# Mutating a minibinder against an ASCH domain protein

The target is an ASCH domain-containing protein from Cladocopium goreaui, and the sequence used here may be just one domain of it.

Target sequence: MSEEPQHYSLLTKRCYAEAILRGDKVIEARRASQIKSLKVGMTLAMHWCTSTRIYCEVVSLTQYDNAKIMVDDVGHAALGFANLTDCCDVYHKFYGDNQKMIAIGVSNPRRVEDVQPHTRKSVPSGKRKRSVTK

The starting binder is a helical miniprotein of 86 residues: QSEAEAARLLRSMSDREFERAIRQLSEIVQLSKSVARDIVRERRRGDAGDRRFRRRVARLIARQNPDVSIDEAEAFFLEIIEEAAQ

Co-folded model of the target and the binder:
């Protein structure tokens, strides 16, 4: 009926979003408790400011017992890091050693700067007033 | 200068405007409904506009998004406030 894309929004750091755009980073990682309804096939909207975001497609979801196991399995390069030590230090700082992690495989990244925040989701659900075209 | 304007807007916003801003914020950063209500309640107590209030909201955002610094989280919150005000 209404065109509401099935997507999941996350706030991220600009540098990680840009690494995804370049194709350097193909895994986005979050603690498992944060990611409760994300499914393969959904669109992930990643924001670092209100006017700019990237969209990407979720192609895999893999749970790990902690960040160290995740980094060891997916590899620092897939997470966008040039070396293992820096990657491990960052994920240890972010999540410690005792949180379950979800590795989100992403594809088809694209920047969306011309999408107005209002047009996307600034209007409360149920209020419809937007141009209908293609 | 934009920080001073956002702080002024935060102090002067109606409760309805602020609630709308927090709903938008919550959708993007995945705050629970209870956390969102706590933020609204704290603002109503007259804590709005205080740097401590803004930093508290920023810490809640960064807890959900640990790759984002507290300063970046606060800047994002203030952008949300500015959009909700106009």
């Amino acid at each position: 009926m209404s065109e509401e894309p099935q997507h999941y929004s996350l706030l991220t750091k600009r540098c990680y979003a840009e690494a995804i755009l370049r194709g350097d980073k193909v895994i986005e990682a979050r603690r498992a408790s944060q990611i409760k309804s994300l499914k393969v096939g959904m669109t992930l909207a990643m924001h670092w400011c209100t006017s700019t975001r990237i969209y990407c497609e979720v192609v895999s979801l893999t749970q790990y017992d902690n960040a160290k196991i995740m980094v060891d399995d997916v590899g620092h390069a897939a997470l966008g890091f040039a070396n293992l030590t820096d990657c491990c230090d960052v994920y240890h700082k972010f999540y410690g050693d005792n949180q379950k992690m979800i590795a989100i495989g992403v594809s088809n990244p694209r920047r969306v700067e011309d999408v107005q925040p209002h047009t996307r989701k600034s209007v409360p659900s149920g209020k419809r007033k937007r141009s209908v075209t293609k | 200068q934009s920080e001073a304007e956002a702080a002024r807007l935060l102090r002067s916003m109606s409760d309805r405007e602020f609630e709308r801003a927090i709903r938008q914020l919550s959708e993007i950063v995945q705050l629970s409904k209870s956390v969102a209500r706590d933020i609204v309640r704290e603002r109503r107590r007259g804590d709005a506009g205080d740097r401590r209030f803004r930093r508290r909201v920023a810490r809640l955002i960064a807890r959900q998004n640990p790759d984002v610094s507290i300063d970046e989280a606060e800047a994002f919150f203030l952008e949300i406030i500015e959009e909700a005000a106009q």

The site on the target centers on the strand from Tyr8 to Leu11 and the loop residues Thr12 and Lys13 that follow it. One side is formed by His47, Trp48, Cys49 and Thr50. Elsewhere around it are Tyr16, Arg30, Arg31, Gln34, Phe94 and Tyr95. The binder meets this surface with helices 2, 4 and 5 and the loops after helices 2 and 4.

All structures and binding effects here are computed from modelled complexes, and none is measured. Each design adds one mutation to the running best, which at first is the starting binder.

## Helix 2 and the interface loops

The E27R mutant should bind the target far more avidly than the running best. Binder position 27, in helix 2, only grazes target Ser9 as either glutamate or arginine, while binder Gln30 gains a hydrogen bond to target Gln34. That hardly explains so large a change. Swapping a negative charge for a positive one may suit the surroundings, but this is a guess. E27R is carried forward.

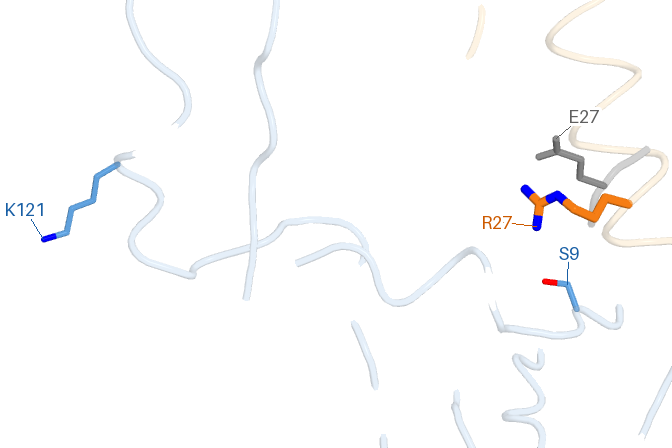
E27R near target Ser9 and Lys121, with the old side chain in gray, the new one in orange and target residues in blue. Throughout, dashed lines are the polar contacts of just the one model drawn; the text goes by what most predictions agree on, which may be fewer bonds.

The Q24Y variant is predicted to associate with the target less readily than the running best. Binder Gln24, also in helix 2, has no stable contact, and tyrosine only brushes target His47. Meanwhile, binder Asp67 loses its hydrogen bond to the backbone of target Lys13. The ring seems to add too little to offset that, and the mutation is dropped.

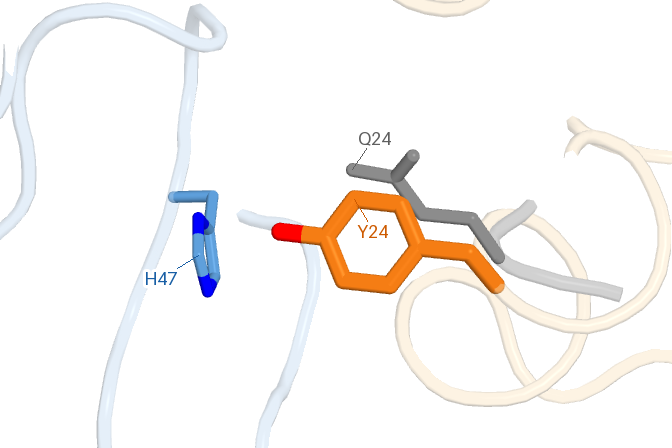
Q24Y shown with target His47.

If V68D is made, the binder is expected to bind the target much worse. Binder Val68, in the loop after helix 4, packs against target Leu11 and Thr12, whereas aspartate just skims Lys13. The binder shifts on the target: its Asn65 leaves Leu11, and its Asp67 loses its hold on Tyr16 and the Lys13 backbone. A carboxylate is probably too costly to bury against leucine, so valine stays.

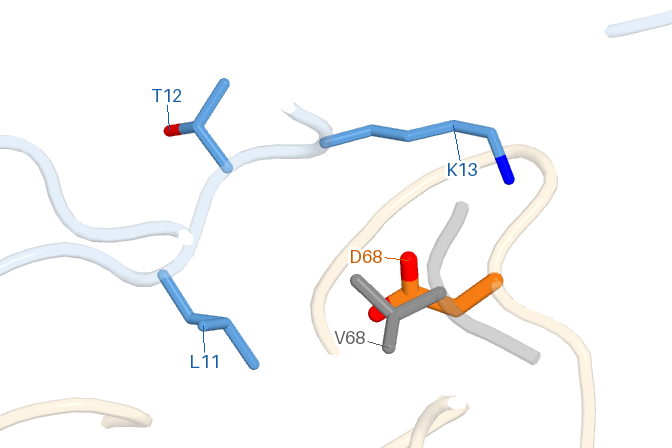
V68D shown with target Leu11, Thr12 and Lys13.

The I28M mutant should bind far less avidly than the running best. In helix 2, binder Ile28 packs against target Ser9, Leu11 and His47 and forms a main-chain hydrogen bond with Leu11. Methionine keeps all of this except the Leu11 packing, and the hydrogen bonds of binder Gln30 and Gln64 rearrange. Both side chains are hydrophobic, so the branched shape of isoleucine is likely what matters. Ile28 is retained.

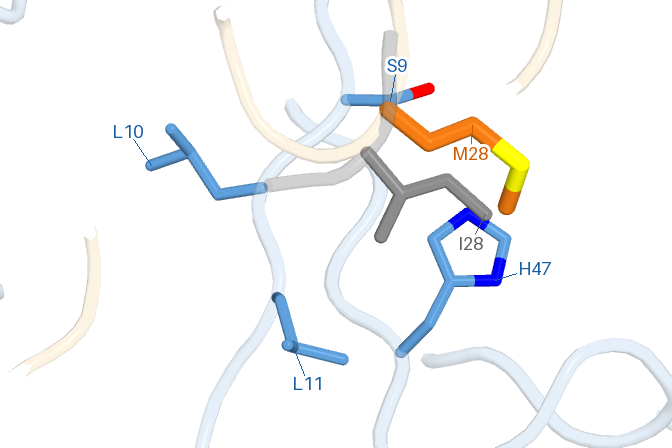
I28M shown with target Ser9, Leu10, Leu11 and His47.

The Q30D variant is modelled as associating less readily than the running best. Binder Gln30, in the loop after helix 2, lies against target Tyr8 and Gln34 and hydrogen bonds to Gln34 and the Ser9 backbone. Aspartate still touches Gln34 and bonds to Tyr8, but gives up the rest. It is shorter and lacks the amide donor, which plausibly costs it the link to the strand. Glutamine stays.

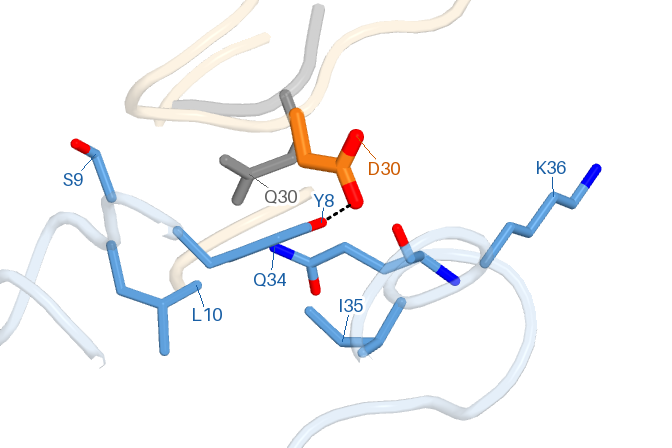
Q30D shown with target Tyr8, Ser9, Leu10 and Gln34.

## Helices 4 and 5

With E79H, the binder is predicted to bind the target worse. Binder Glu79, in helix 5, rests on target Cys49 and Thr50 and hydrogen bonds to both the side chain and the backbone of Thr50. Histidine packs against target Ser51 instead, and binder Phe76 and Ile80 come off Thr50 too. New contacts from binder Gln30 and Glu72 apparently fail to compensate. The carboxylate seems to secure this target loop, and it is kept.

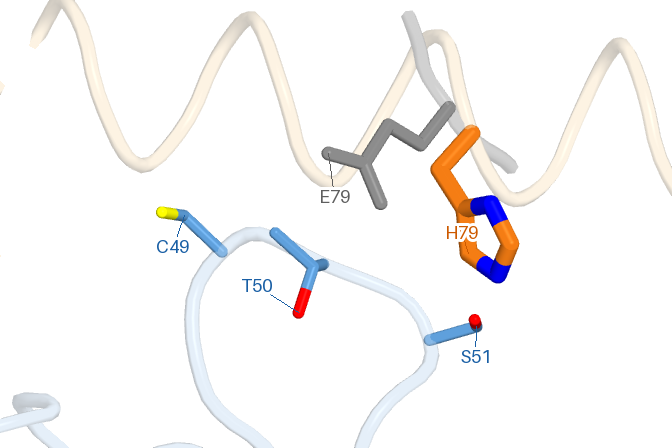
E79H shown with target Cys49, Thr50 and Ser51.

The I61L mutant should bind much less avidly than the running best. Binder Ile61, in helix 4, has only marginal contact with target Leu11, and leucine has no lasting contact at all. The Gln30 hydrogen bond to target Gln34 also disappears. These small differences do not account for the drop, though isoleucine might help hold the binder's own helices in position. The mutation is discarded.

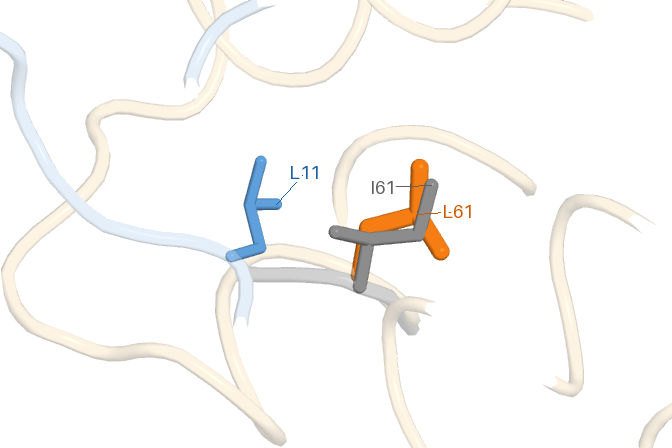
I61L shown with target Leu11.

The Q64M variant is expected to associate about as readily as the running best. In the current model, binder Gln64 in helix 4 sits only loosely against target Arg31 and Gln34. Methionine packs on Gln34 and bonds to Arg31 through its own backbone, which requires no particular side chain. The amide therefore looks dispensable, but with no clear gain, Gln64 remains.

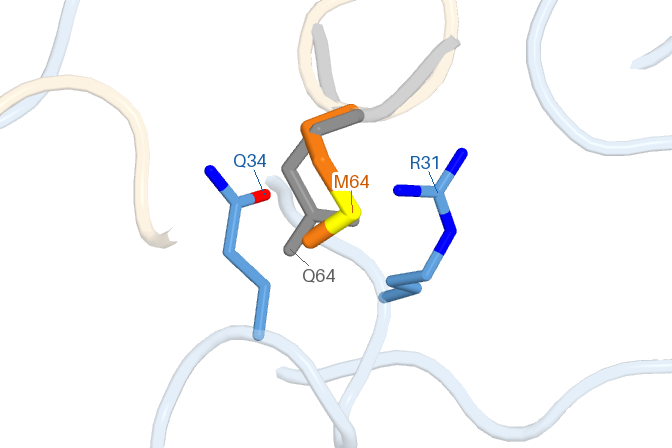
Q64M shown with target Arg31 and Gln34.

If E79K is made, predicted binding gets worse. Lysine makes only glancing contact with target Thr50, giving up the hydrogen bonds and the Cys49 packing that glutamate provides. Its ammonium group cannot accept a hydrogen bond. Taken with the histidine result, this suggests that the Thr50 loop prefers an acceptor with the reach of glutamate, so the running best is unchanged.

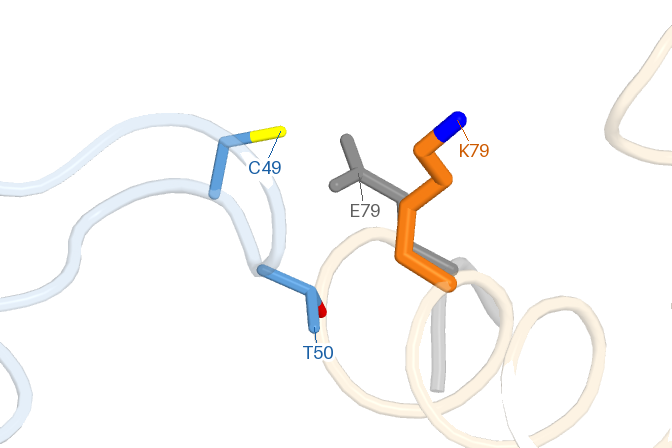
E79K shown with target Cys49 and Thr50.

The F76I mutant should bind far less avidly than the running best. Binder Phe76, in helix 5, spreads across target Leu11, His47, Trp48, Cys49 and Thr50, linking the strand to the adjacent loop. With isoleucine, the binder has no reliable modelled placement, so the new contacts cannot be described. A smaller, branched side chain presumably cannot cover this patch, and it is not adopted.

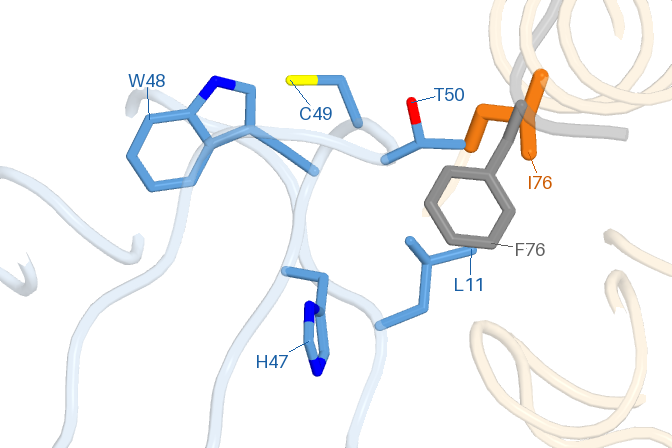
F76I shown with target Leu11 and His47 through Thr50.

The F76L variant is likewise predicted to associate far less readily. Once again, the packing of phenylalanine against target Leu11 and His47 through Thr50 gives way to a complex too uncertain to interpret. Leucine suits helices better than isoleucine does, so the likelier problem is the loss of the broad, flat ring. Phe76 stays.

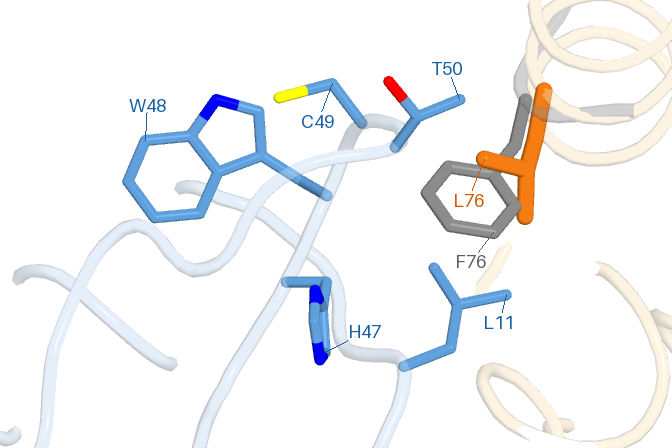
F76L shown with target Leu11 and His47 through Thr50.

## Around target Leu11 and His47

Make V29T, and the binder is expected to bind the target better. Binder position 29, in helix 2, packs against target Leu11 with either residue, since threonine keeps the shape of valine while swapping a methyl for a hydroxyl. Next door, binder Gln30 trades its hydrogen bond with target Gln34 for one with Tyr8 and gains packing on Leu10. A closer fit along the strand may help, although the same Gln30 changes accompany E79H and cannot be the whole explanation. V29T joins E27R in the running best.

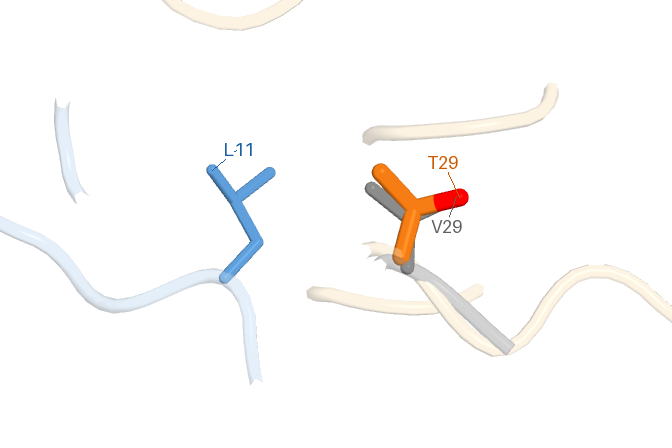
V29T shown with target Leu11.

The F76M mutant should bind much less avidly than this new running best. Methionine reaches target Cys49 and Thr50 but not Leu11, His47 or Trp48. The loss spreads: binder Thr29 leaves Leu11, Glu83 stops packing on Thr50, and Gln64 loses a hydrogen bond to Arg31. As with isoleucine and leucine, hydrophobicity seems insufficient without the aromatic ring, so phenylalanine is kept.

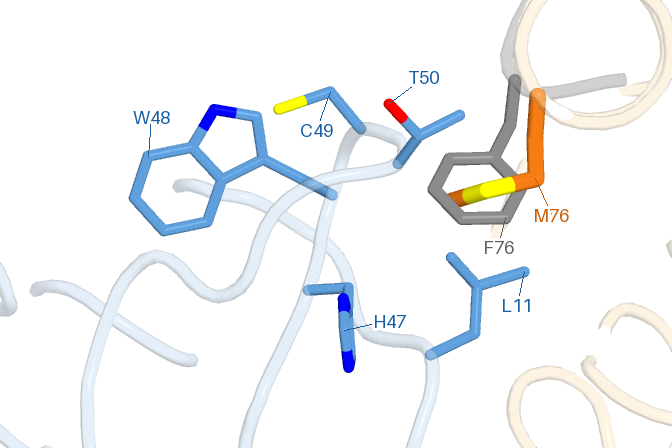
F76M shown with target Leu11 and His47 through Thr50.

The I28Y variant is computed to associate far less readily than the running best. Tyrosine preserves the packing on target Ser9 and His47 and the main-chain bond to Leu11. Like methionine, however, it no longer packs against Leu11. Extra bulk apparently cannot replace the fit of isoleucine, and the mutation is set aside.

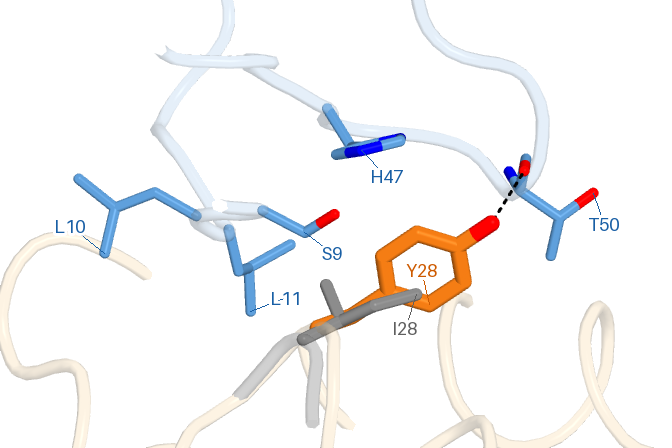
I28Y shown with target Ser9, Leu10, Leu11 and His47.

If I28H is made, the binder is predicted to bind much worse. Histidine forms hydrogen bonds to target Ser9 and His47 and keeps the main-chain bond, but it too loses the Leu11 packing. Binder Arg27 and Gln64 lose the hydrogen bonds they now make to target Ser9 and Arg31, respectively, and Gln30 comes off Leu10. Every replacement tried at position 28 gives up packing on Leu11, which points to that contact as the important one. Ile28 stays.

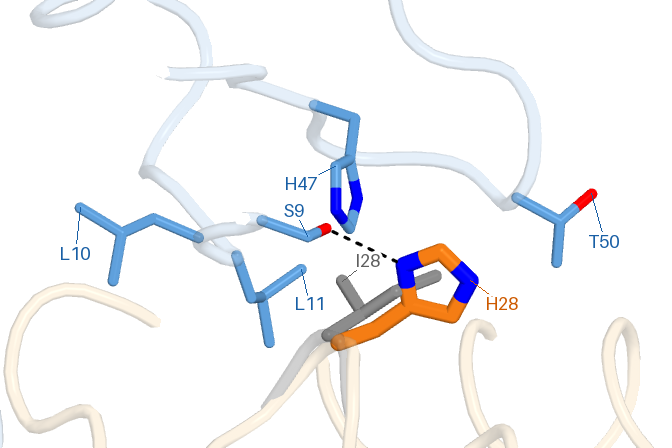
I28H shown with target Ser9, Leu10, Leu11 and His47.

## The edges of the site

The E83Y mutant should bind about as avidly as the running best. Binder Glu83, near the end of helix 5, touches and hydrogen bonds to target Thr50. Tyrosine packs against target Pro117 instead, and binder Phe76 loses its Thr50 contact. Aromatic rings often pack well on proline, so this may be an even trade. Glutamate is retained.

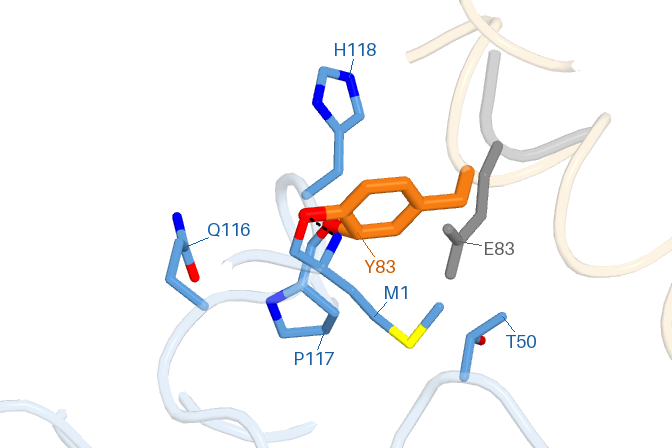
E83Y shown with target Thr50, Gln116, Pro117 and His118.

The D67M variant is predicted to associate more readily than the running best. In the loop after helix 4, binder Asp67 hydrogen bonds to the backbone of target Lys13 and packs on Lys13, Tyr16 and Phe94, but it also sits close to the like-charged target Glu28. Methionine gives up Lys13 and packs against Thr12, Tyr16, Arg30 and Phe94. Binder Gln64 and Asn65 lose hydrogen bonds to target Arg31 and Gln34, respectively. Removing the repulsion and placing a nonpolar chain against aromatic rings probably outweighs those losses. D67M is carried forward.

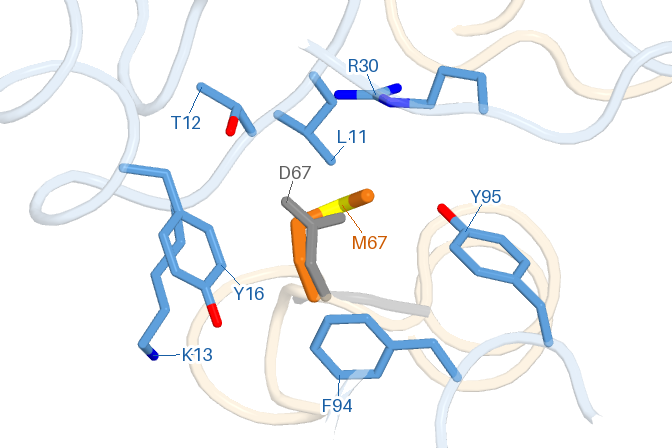
D67M shown with target Thr12, Lys13, Tyr16, Arg30 and Phe94.

If Q24Y is made on this updated binder, it is expected to bind about equally well. Glutamine still has no stable contact, tyrosine only brushes target His47 and Arg53, and binder Arg27 loses its hydrogen bond to target Ser9. The earlier penalty may be absent because the Asp67 bond lost on that occasion is already gone. In neither setting does the ring help, so Gln24 stays.

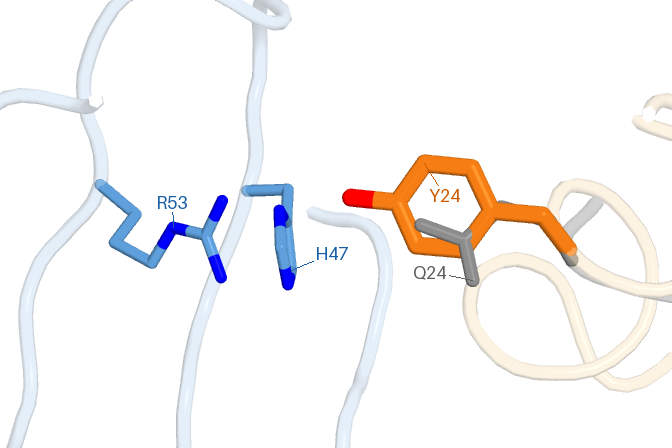
Q24Y shown with target His47 and Arg53.

## The whole interface

The best design overall carries E27R, V29T and D67M. It is predicted to bind far better than the starting binder, and its interface is modelled with confidence.

Final sequence: QSEAEAARLLRSMSDREFERAIRQLSRITQLSKSVARDIVRERRRGDAGDRRFRRRVARLIARQNPMVSIDEAEAFFLEIIEEAAQ

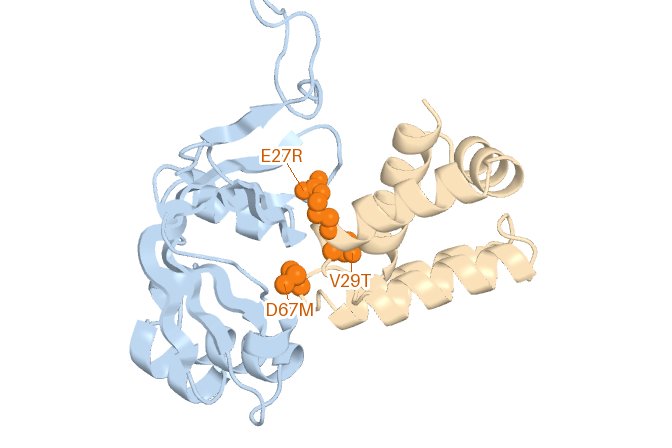
The final complex, with the target in pale blue, the binder in pale orange and the side chains that differ from the start as orange spheres.

The predictions favor a closely fitted hydrophobic cluster around target Leu11. Binder position 28 does best with isoleucine, position 76 with phenylalanine reaching across to His47 through Thr50, and position 68 with nonpolar valine rather than aspartate. Ile61 is worth keeping despite its minimal contact with the target.

Around that cluster, the models favor glutamine at binder position 30 along the Tyr8 to Leu10 strand, threonine at 29, and glutamate at 79 to accept hydrogen bonds from target Thr50. Arginine is strongly preferred to glutamate at 27, for reasons the contacts leave unclear. At 67, uncharged methionine suits the patch by target Tyr16 and Phe94, beside binder Pro66 on Phe94 and Tyr95. Positions 64 and 83 tolerate the substitutions tried, while tyrosine at 24 offers no predicted benefit.

The changes to avoid, by these predictions, are reshaping Ile28 or Ile61, replacing the Phe76 ring with a nonaromatic side chain, putting aspartate at 30, 67 or 68, and exchanging Glu79 for histidine or lysine.